Designing a minibinder against MraZ

The binder covers a surface of MraZ, a transcriptional regulator from Hyphomicrobiales, where helices present nonpolar side chains alongside glutamates, and loops offer backbone groups for hydrogen bonding. The starting minibinder has 68 residues, with two helices that lie against this surface.

Target sequence, possibly one domain of the protein: MDRFVSCFTNRLDAKGRVSIPAPFRAVLARDGFDGLFAHPALEGEAVDCGGNALLREIDQLLARHAPYSEERDYLSTALFGASEILKVDAEGRVVLSETIKAIAHITQEVTFLGKGDRFQIWEPSRFQAHFEEAKARSRILRKQFGSQSTAPEGPPPRGARE

Starting binder sequence: SLLSHEEKEAMLERLLRFFRRRMRAIREYAEKVKGDEEAQRKLRKAYAKYARAAEDLQAFLRRFRARQ

Predicted complex (target, then binder):
């Protein structure tokens, strides 16, 4: 199964490039999309990234709305009109645009979060805050329902540099 | 399947927040790169694009609510 899993953090180099983690590059290679499709996440201050699998996910989301409806048009604008296709160089690096860095608040490091058919990029401290909020919510749900298994304690470790 | 008027309204409100959130993020980041003229130019262009989208969507949302 070709899925983006796990979490990794890499640094921007002096030329503003960041390495895509090697496991994610392997998924992208099998996916076959030329480059990296990136759009601002609909929720949070992250950017969704991927290839053909992500594009199919977007198509499925849009298909829930009538063709040519105004609501579908605005959603399409957010997902395609605000998107970029980034070049992936021979060494598996991408240059993040000023707009992407602005949207995700990225200055020095990039956290790559696998989400199955896509991955997200985050500024690391914002990712940590997001993870802590999700963990707190999970704990509340377990309390409400009683006897569930343990949730992860503490922040996830930084992924291996690839 | 068909979305209700309320479901469509909620999605449009979410999209308006999406565009406005982008505008805020771009303004905040522009303060970090004040000395970079090319970055400032690109960020102003991106800001204007999201501002136009938000303005157009807000006007549409006003009409959409009135059609109930």
């Amino acid at each position: 199964m070709d899925r983006f899993v796990s979490c990794f953090t890499n640094r921007l180099d002096a030329k503003g490039r960041v390495s895509i983690p090697a496991p994610f590059r392997a998924v992208l290679a099998r996916d076959g999309f030329d480059g990296l499709f990136a759009h601002p996440a609909l929720e949070g201050e992250a950017v969704d990234c991927g290839g053909n699998a992500l594009l199919r996910e977007i198509d499925q989301l849009l298909a829930r709305h009538a063709p040519y409806s105004e609501e579908r048009d605005y959603l399409s604008t957010a997902l395609f009109g605000a998107s970029e296709i980034l070049k992936v160089d021979a060494e598996g690096r991408v240059v993040l645009s000023e707009t992407i860095k602005a949207i995700a608040h990225i200055t020095q490091e990039v956290t790559f979060l696998g989400k199955g058919d896509r991955f997200q990029i985050w500024e690391p401290s914002r990712f940590q805050a997001h993870f802590e909020e999700a963990k707190a919510r999970s704990r509340i749900l377990r309390k409400q329902f009683g006897s569930q298994s343990t949730a992860p304690e503490g922040p996830p470790p930084r992924g291996a540099r690839e | 399947s068909l979305l209700s008027h309320e479901e469509k309204e909620a999605m449009l409100e979410r999209l308006l927040r999406f565009f406005r959130r982008r505008m805020r993020a771009i303004r905040e980041y522009a303060e970090k790169v004040k000395g970079d003229e090319e970055a400032q130019r690109k960020l102003r262009k991106a800001y204007a694009k999201y501002a136009r989208a938000a303005e157009d969507l807000q006007a549409f949302l006003r009409r959409f609510r009135a059609r109930q």

Every structure and outcome here is a model's prediction, and none comes from an experiment. Each mutant is made from, and compared with, the best design so far, called the incumbent. Changes are always in the binder, and residues of MraZ are marked as the target's.

1. Q: Is Leu12Tyr+Ala25Tyr predicted to bind more tightly than the starting design? A: No, less tightly. In the first helix, Tyr12 keeps the leucine's contact with target Glu71 and adds a hydrogen bond to target His65. Tyr25 packs against target Ile103 and His105, which alanine only grazes, and hydrogen-bonds to target Glu45. Binder Lys8 stops packing on target Glu71, but the contacts mostly suggest gains and do not explain the setback.

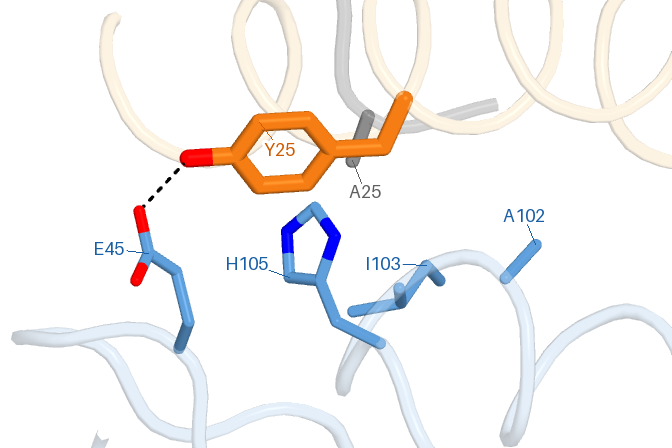
Ala25Tyr, with the old side chain gray, the new one orange, and target Glu45, Ala102, Ile103 and His105 blue. Each close-up shows one of several predicted models, with close polar atoms joined by dashes; only those that persist from model to model count as bonds in the text.

2. Q: Any predicted binding penalty from Leu43Ala? A: Yes, a large one. Leu43, in the second helix, rests against target Glu98, and with alanine there the binder has no reliable modelled position. A glutamate has a hydrocarbon stem as well as a charged tip, so leucine plausibly supplies nonpolar packing that a methyl group is too short to provide.

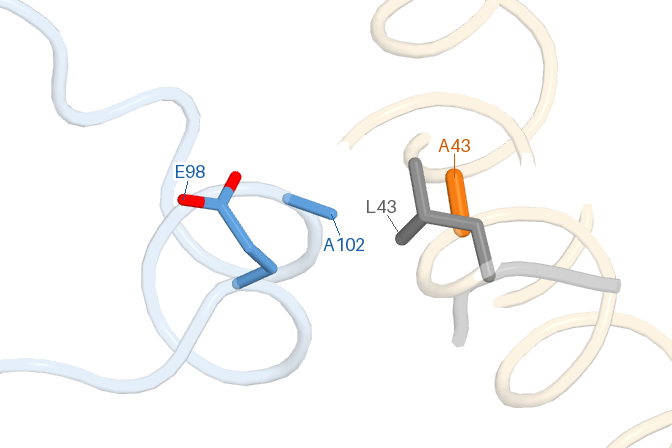
Leu43Ala beside target Glu98 and Ala102.

3. Q: Does computed binding rise after Tyr29Arg? A: No, it stays about flat. Like the tyrosine, Arg29 in the first helix lies against target Lys101 and Ala102. It adds a salt bridge to target Glu98 but brings positive charge close to that same lysine, so attraction and repulsion may cancel. Tyr29 stays.

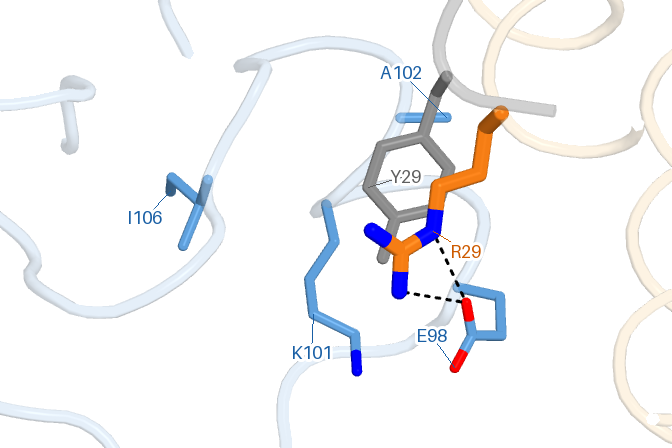
Tyr29Arg with target Glu98, Lys101 and Ala102.

4. Q: Is Ser1Thr+Leu43Asn expected to bind more tightly than the incumbent? A: No, far less tightly. In the incumbent, Ser1 at the binder's tip just brushes target Arg64, and Leu43 meets target Glu98. The mutant cannot be placed with confidence, so its contacts are unknown. Either change could contribute, though mutant 2 points to the loss of leucine, replaced here by a polar side chain.

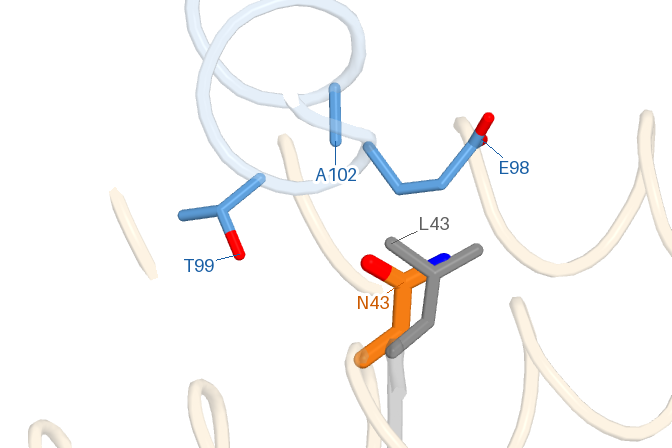
Leu43Asn near target Glu98, Thr99 and Ala102.

5. Q: Does Arg21Ser carry a modelled binding penalty? A: None to speak of, and no bonus either. Arg21 in the first helix only skims target Leu42, Glu43 and Glu45, and serine makes no lasting contact. There seems to be little to lose here in this design, which remains the incumbent.

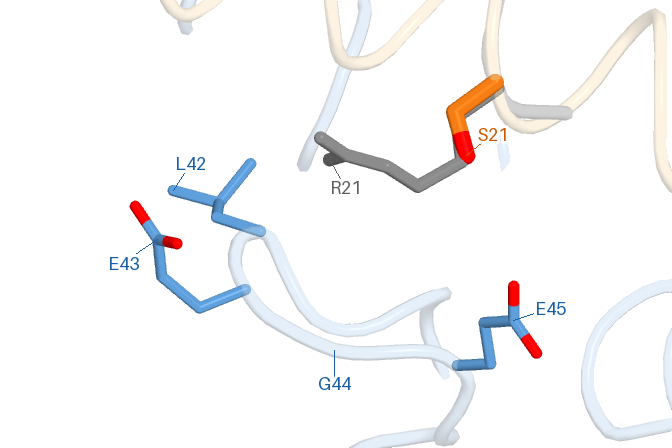
Arg21Ser by target Leu42, Glu43, Gly44 and Glu45.

6. Q: Does predicted binding rise after Phe18Gln? A: Yes, it rises sharply. Phe18, in the first helix, packs against target Pro40, Ala41, Leu42 and Ala78. Glutamine keeps only the leucine contact but hydrogen-bonds to the backbone of target Gly44. Binder Arg21 now bonds to that backbone too and leans on target Glu45, while binder Ile26 reaches target Ile103. This target loop apparently prefers a flexible polar partner to a bulky ring. The mutant becomes the incumbent.

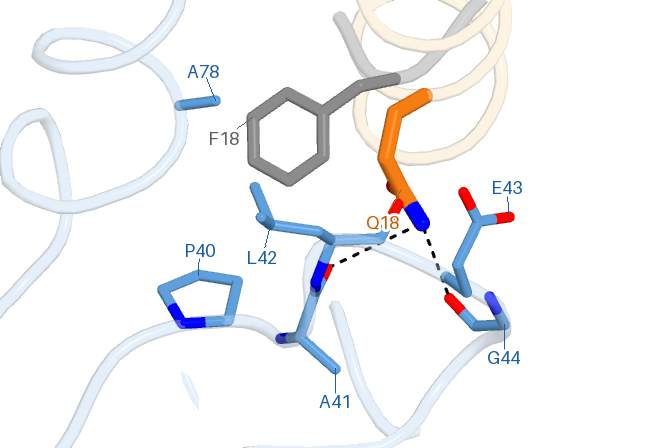
Phe18Gln with the target stretch from Pro40 to Gly44 and target Ala78.

7. Q: Is Arg14Ala modelled to bind more tightly than the incumbent? A: No, about as tightly. Arg14 in the first helix forms a salt bridge with target Glu43, and alanine offers no steady contact in its place. Charge pairs exposed to water often contribute little, which may be the case here. Arg14 is retained.

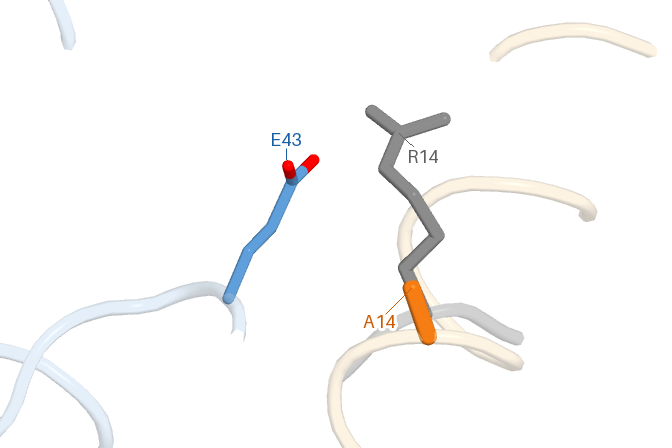
Arg14Ala opposite target Glu43.

8. Q: Any computed binding penalty from Lys8Thr+Ala53Phe? A: None; it is a bonus. In the first helix, Thr8 trades the lysine's salt bridge with target Glu71 for packing on that residue and target His65. In the second, Ala53 hardly reaches target Tyr74 and Thr77, whereas Phe53 lies on target Gly81 and Ala82, small residues that may leave room for a ring. Binder Ser1 and Leu3 gain backbone hydrogen bonds to target Arg64, while binder Met11, Leu15 and Ile26 lose some packing. Neither change can be credited alone, and both are carried forward.

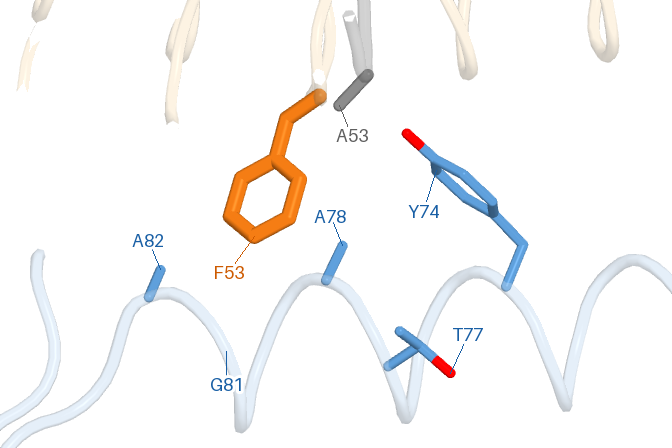
Ala53Phe among target Tyr74, Thr77, Ala78, Gly81 and Ala82.

9. Q: Is binding expected to rise after Leu2Ala+Leu43Tyr? A: No, it falls steeply. Leu2, in the binder's opening loop, covers target His65 and Ala66, while alanine merely grazes target Arg64. Tyr43 keeps the contact with target Glu98 and adds a hydrogen bond, yet binder Ala39 loses that glutamate, binder Tyr29 loses target Lys101, and binder Ser1 loses its bond to target Arg64. A loosened loop, an oversized ring or both could be responsible.

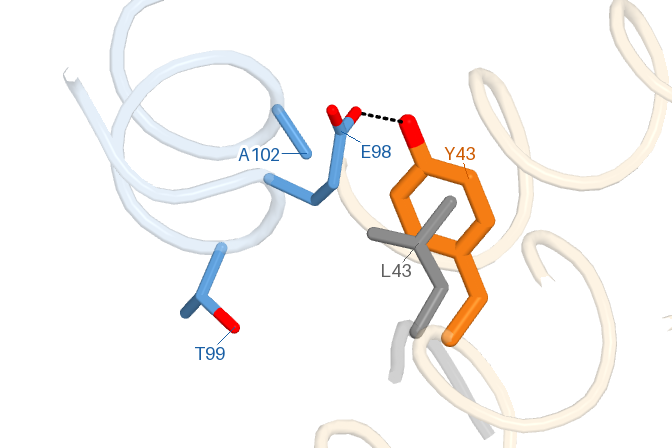
Leu43Tyr with target Glu98, Thr99 and Ala102.

10. Q: Is Arg65Lys predicted to hold the target more tightly than the incumbent does? A: No, about equally. Neither side chain at this second-helix position makes a steady contact with MraZ, and the positive charge is preserved, which fits a neutral result. The incumbent stands.

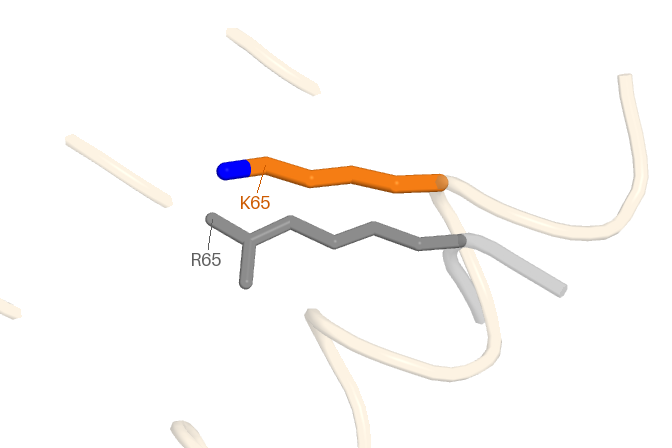
Arg65Lys, with no target residue near enough to draw.

11. Q: Any modelled binding penalty from Gln18His? A: Yes, a penalty. Histidine still touches target Leu42 and adds packing on target Glu43, but the hydrogen bond moves from the backbone of target Gly44 to that of target Leu42. Polarity alone appears insufficient: glutamine's slender, flexible chain may fit this loop better than either ring tried here. Gln18 stays.

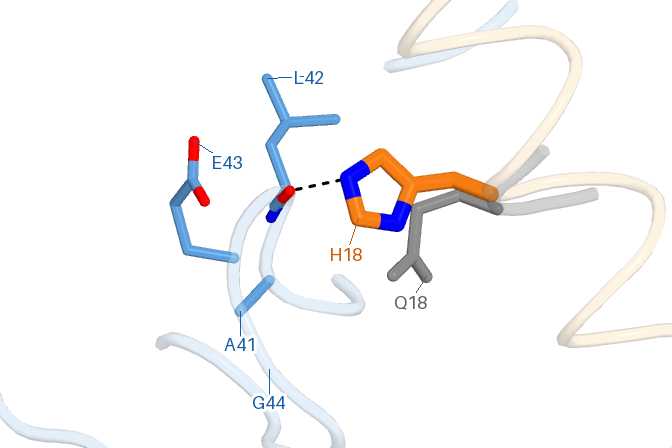
Gln18His beside target Ala41, Leu42, Glu43 and Gly44.

12. Q: Does computed binding rise after Arg22Met? A: No, it stays roughly level. Arg22 in the first helix packs on target Pro40 and Ile103 and hydrogen-bonds to the target backbone at Pro40 and Ala41. Methionine preserves only the packing. Meanwhile binder Gln18 picks up the backbone of target Ala41, and binder Tyr50 meets target Thr99. These gains may compensate, or packing may be this position's main job. The change is not adopted.

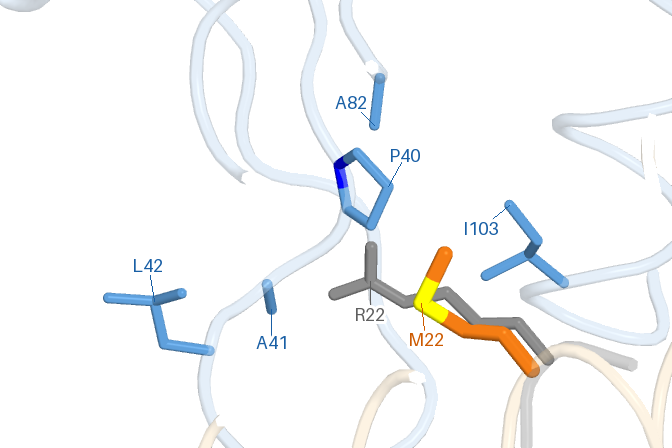
Arg22Met with target Pro40, Ala41 and Ile103.

13. Q: Is Leu3Glu+Leu12Val expected to bind more tightly than the incumbent? A: No, less tightly. Leu3 lies against target Arg64 and His65 and pairs its backbone with the arginine's, whereas Glu3 has no stable contact. Binder Ser1 and Leu2 also lose contacts with that target loop. Val12 scarcely reaches target Leu75, where the longer leucine packs. Both changes remove nonpolar contact, and their shares of the loss cannot be separated.

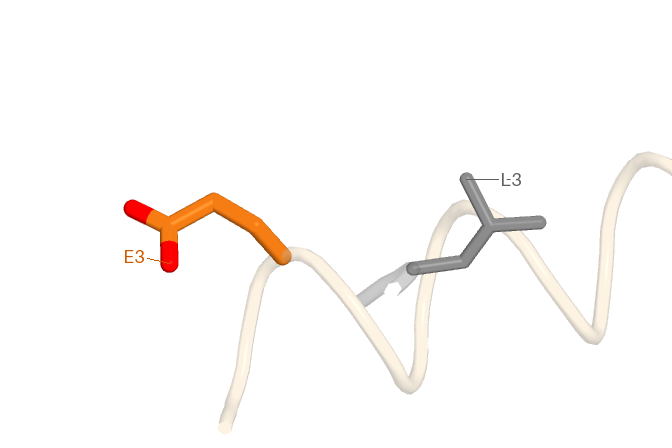
Leu3Glu, with the old binder laid onto the new pose and no target residue close enough to draw.

14. Q: Does Ala39Tyr+Arg67Lys bring a predicted binding penalty? A: Yes, it does. Both changes sit in the second helix. Tyr39 touches target Glu98 as alanine does, finding no new partner for its bulk. Arg67 forms salt bridges with target Glu70 and Glu71, but lysine, with its smaller charged head, holds only the former. Binder Gln18 also switches backbone partners, and binder Ala25 and Ile26 gain packing. The lost bridge is a plausible cause, though it is not tested alone.

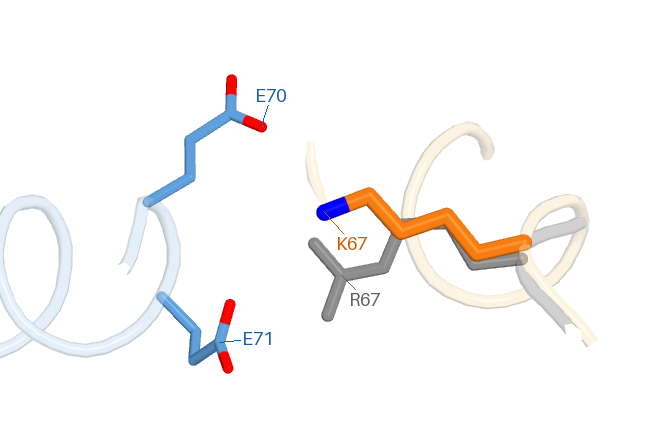
Arg67Lys facing target Glu70 and Glu71.

15. Q: Does modelled binding rise after Lys42Glu+Phe60Leu? A: Yes, it rises. In the second helix, Lys42 makes only glancing contact with target Glu98 and Thr99. Glu42 hydrogen-bonds to the backbone of both and to the threonine's side chain; they begin a target helix, where free backbone NH groups typically welcome a carboxylate. Leu60 keeps the phenylalanine's contacts with target Glu70 and Glu71 and adds target Tyr74. Binder Phe19, Tyr29 and Phe53 gain packing, while binder Leu3 and Arg22 give up some contact. The pair shares the credit and enters the incumbent.

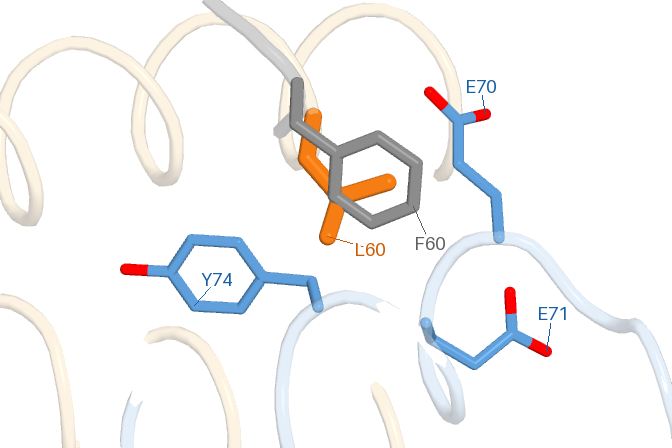
Phe60Leu with target Glu70, Glu71 and Tyr74.

16. Q: Is Gln18Phe+Phe53Ala predicted to bind more tightly than the incumbent? A: No, far less tightly. Both positions return to their starting residues. Phe18 packs on target Ala41 and Leu42 but cannot make the glutamine's hydrogen bond, by now to the backbone of target Leu42. Ala53 keeps a backbone bond to target Tyr74 but leaves target Ala78 and Gly81. The result agrees with mutant 6 without revealing what Phe53 is worth alone.

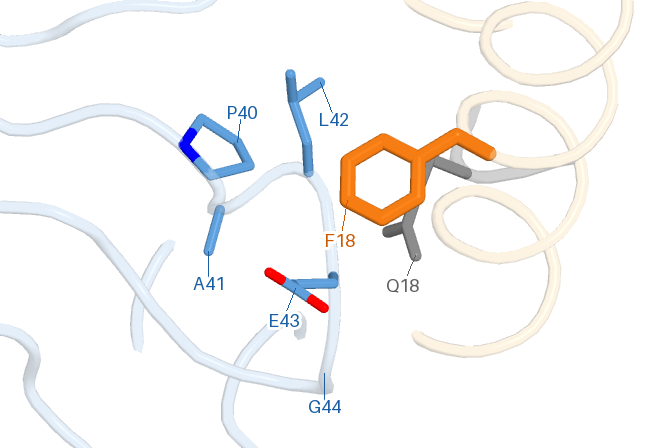
Gln18Phe along the target stretch from Pro40 to Gly44.

17. Q: Any expected binding penalty from Leu2Phe+Ala46Leu? A: Yes, a penalty. Phe2 retains the leucine's contacts with target Arg64, His65 and Ala66 and extends to target Pro67. Leu46, in the second helix, meets target Thr99 as alanine does. However, binder Ala39 and Glu42 stop packing on target Glu98, and Glu42 loses its bond to that residue's backbone. The larger Leu46 may push its neighbours away, though Phe2 could also contribute.

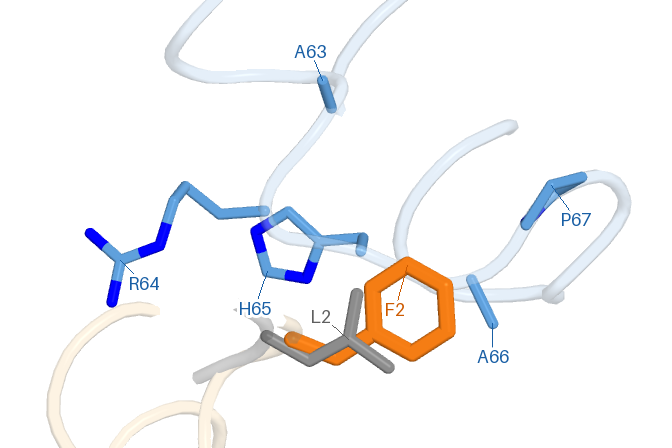
Leu2Phe along the target stretch from Ala63 to Pro67.

18. Q: Does predicted binding rise after Ser1Glu+Leu60Met? A: No, it stays about flat. Binder position 1 bonds to target Arg64 through its backbone, which glutamate does as well as serine. Met60, nonpolar and close to leucine in size, keeps the packing on target Glu70, Glu71 and Tyr74. The incumbent remains.

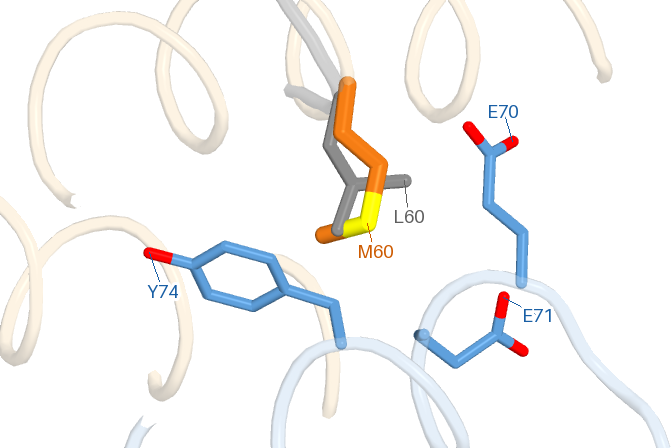
Leu60Met beside target Glu70, Glu71 and Tyr74.

The best design overall is mutant 15, which carries Lys8Thr+Phe18Gln+Lys42Glu+Ala53Phe+Phe60Leu. Its interface is modelled with confidence, and it is predicted to bind far better than the starting design.

Final binder sequence: SLLSHEETEAMLERLLRQFRRRMRAIREYAEKVKGDEEAQRELRKAYAKYARFAEDLQALLRRFRARQ

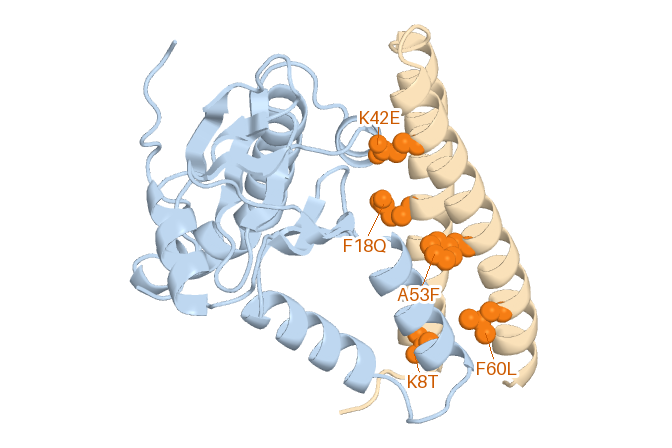
The whole final complex, with the target pale blue, the binder pale orange, and side chains that differ from the start as orange spheres.

The predictions favor a binder that combines well-fitted nonpolar packing with hydrogen bonds to the target's backbone. The clearest preferences, each supported by a single change, are glutamine at binder position 18, beside the loop around target Leu42, and leucine at binder position 43, against target Glu98. Paired changes support Thr8 together with an aromatic Phe53 over target Ala78 and Gly81, and an acidic Glu42 at target Glu98 and Thr99 together with Leu60 on target Tyr74. Methionine appears to serve equally at binder position 60. Also on paired evidence, the models favor keeping binder Leu2 and Leu3 near target Arg64, binder Leu12 on target Leu75, and binder Arg67 across target Glu70 and Glu71.

Binder positions 14, 21, 22, 29 and 65 tolerate the replacements tried, without benefit. The predictions argue against phenylalanine or histidine at binder position 18 and alanine at 43, and less directly against asparagine or tyrosine at 43 and added bulk at 39 and 46. They favor judging any new hydrogen bond or salt bridge alongside what the rest of the interface gives up for it.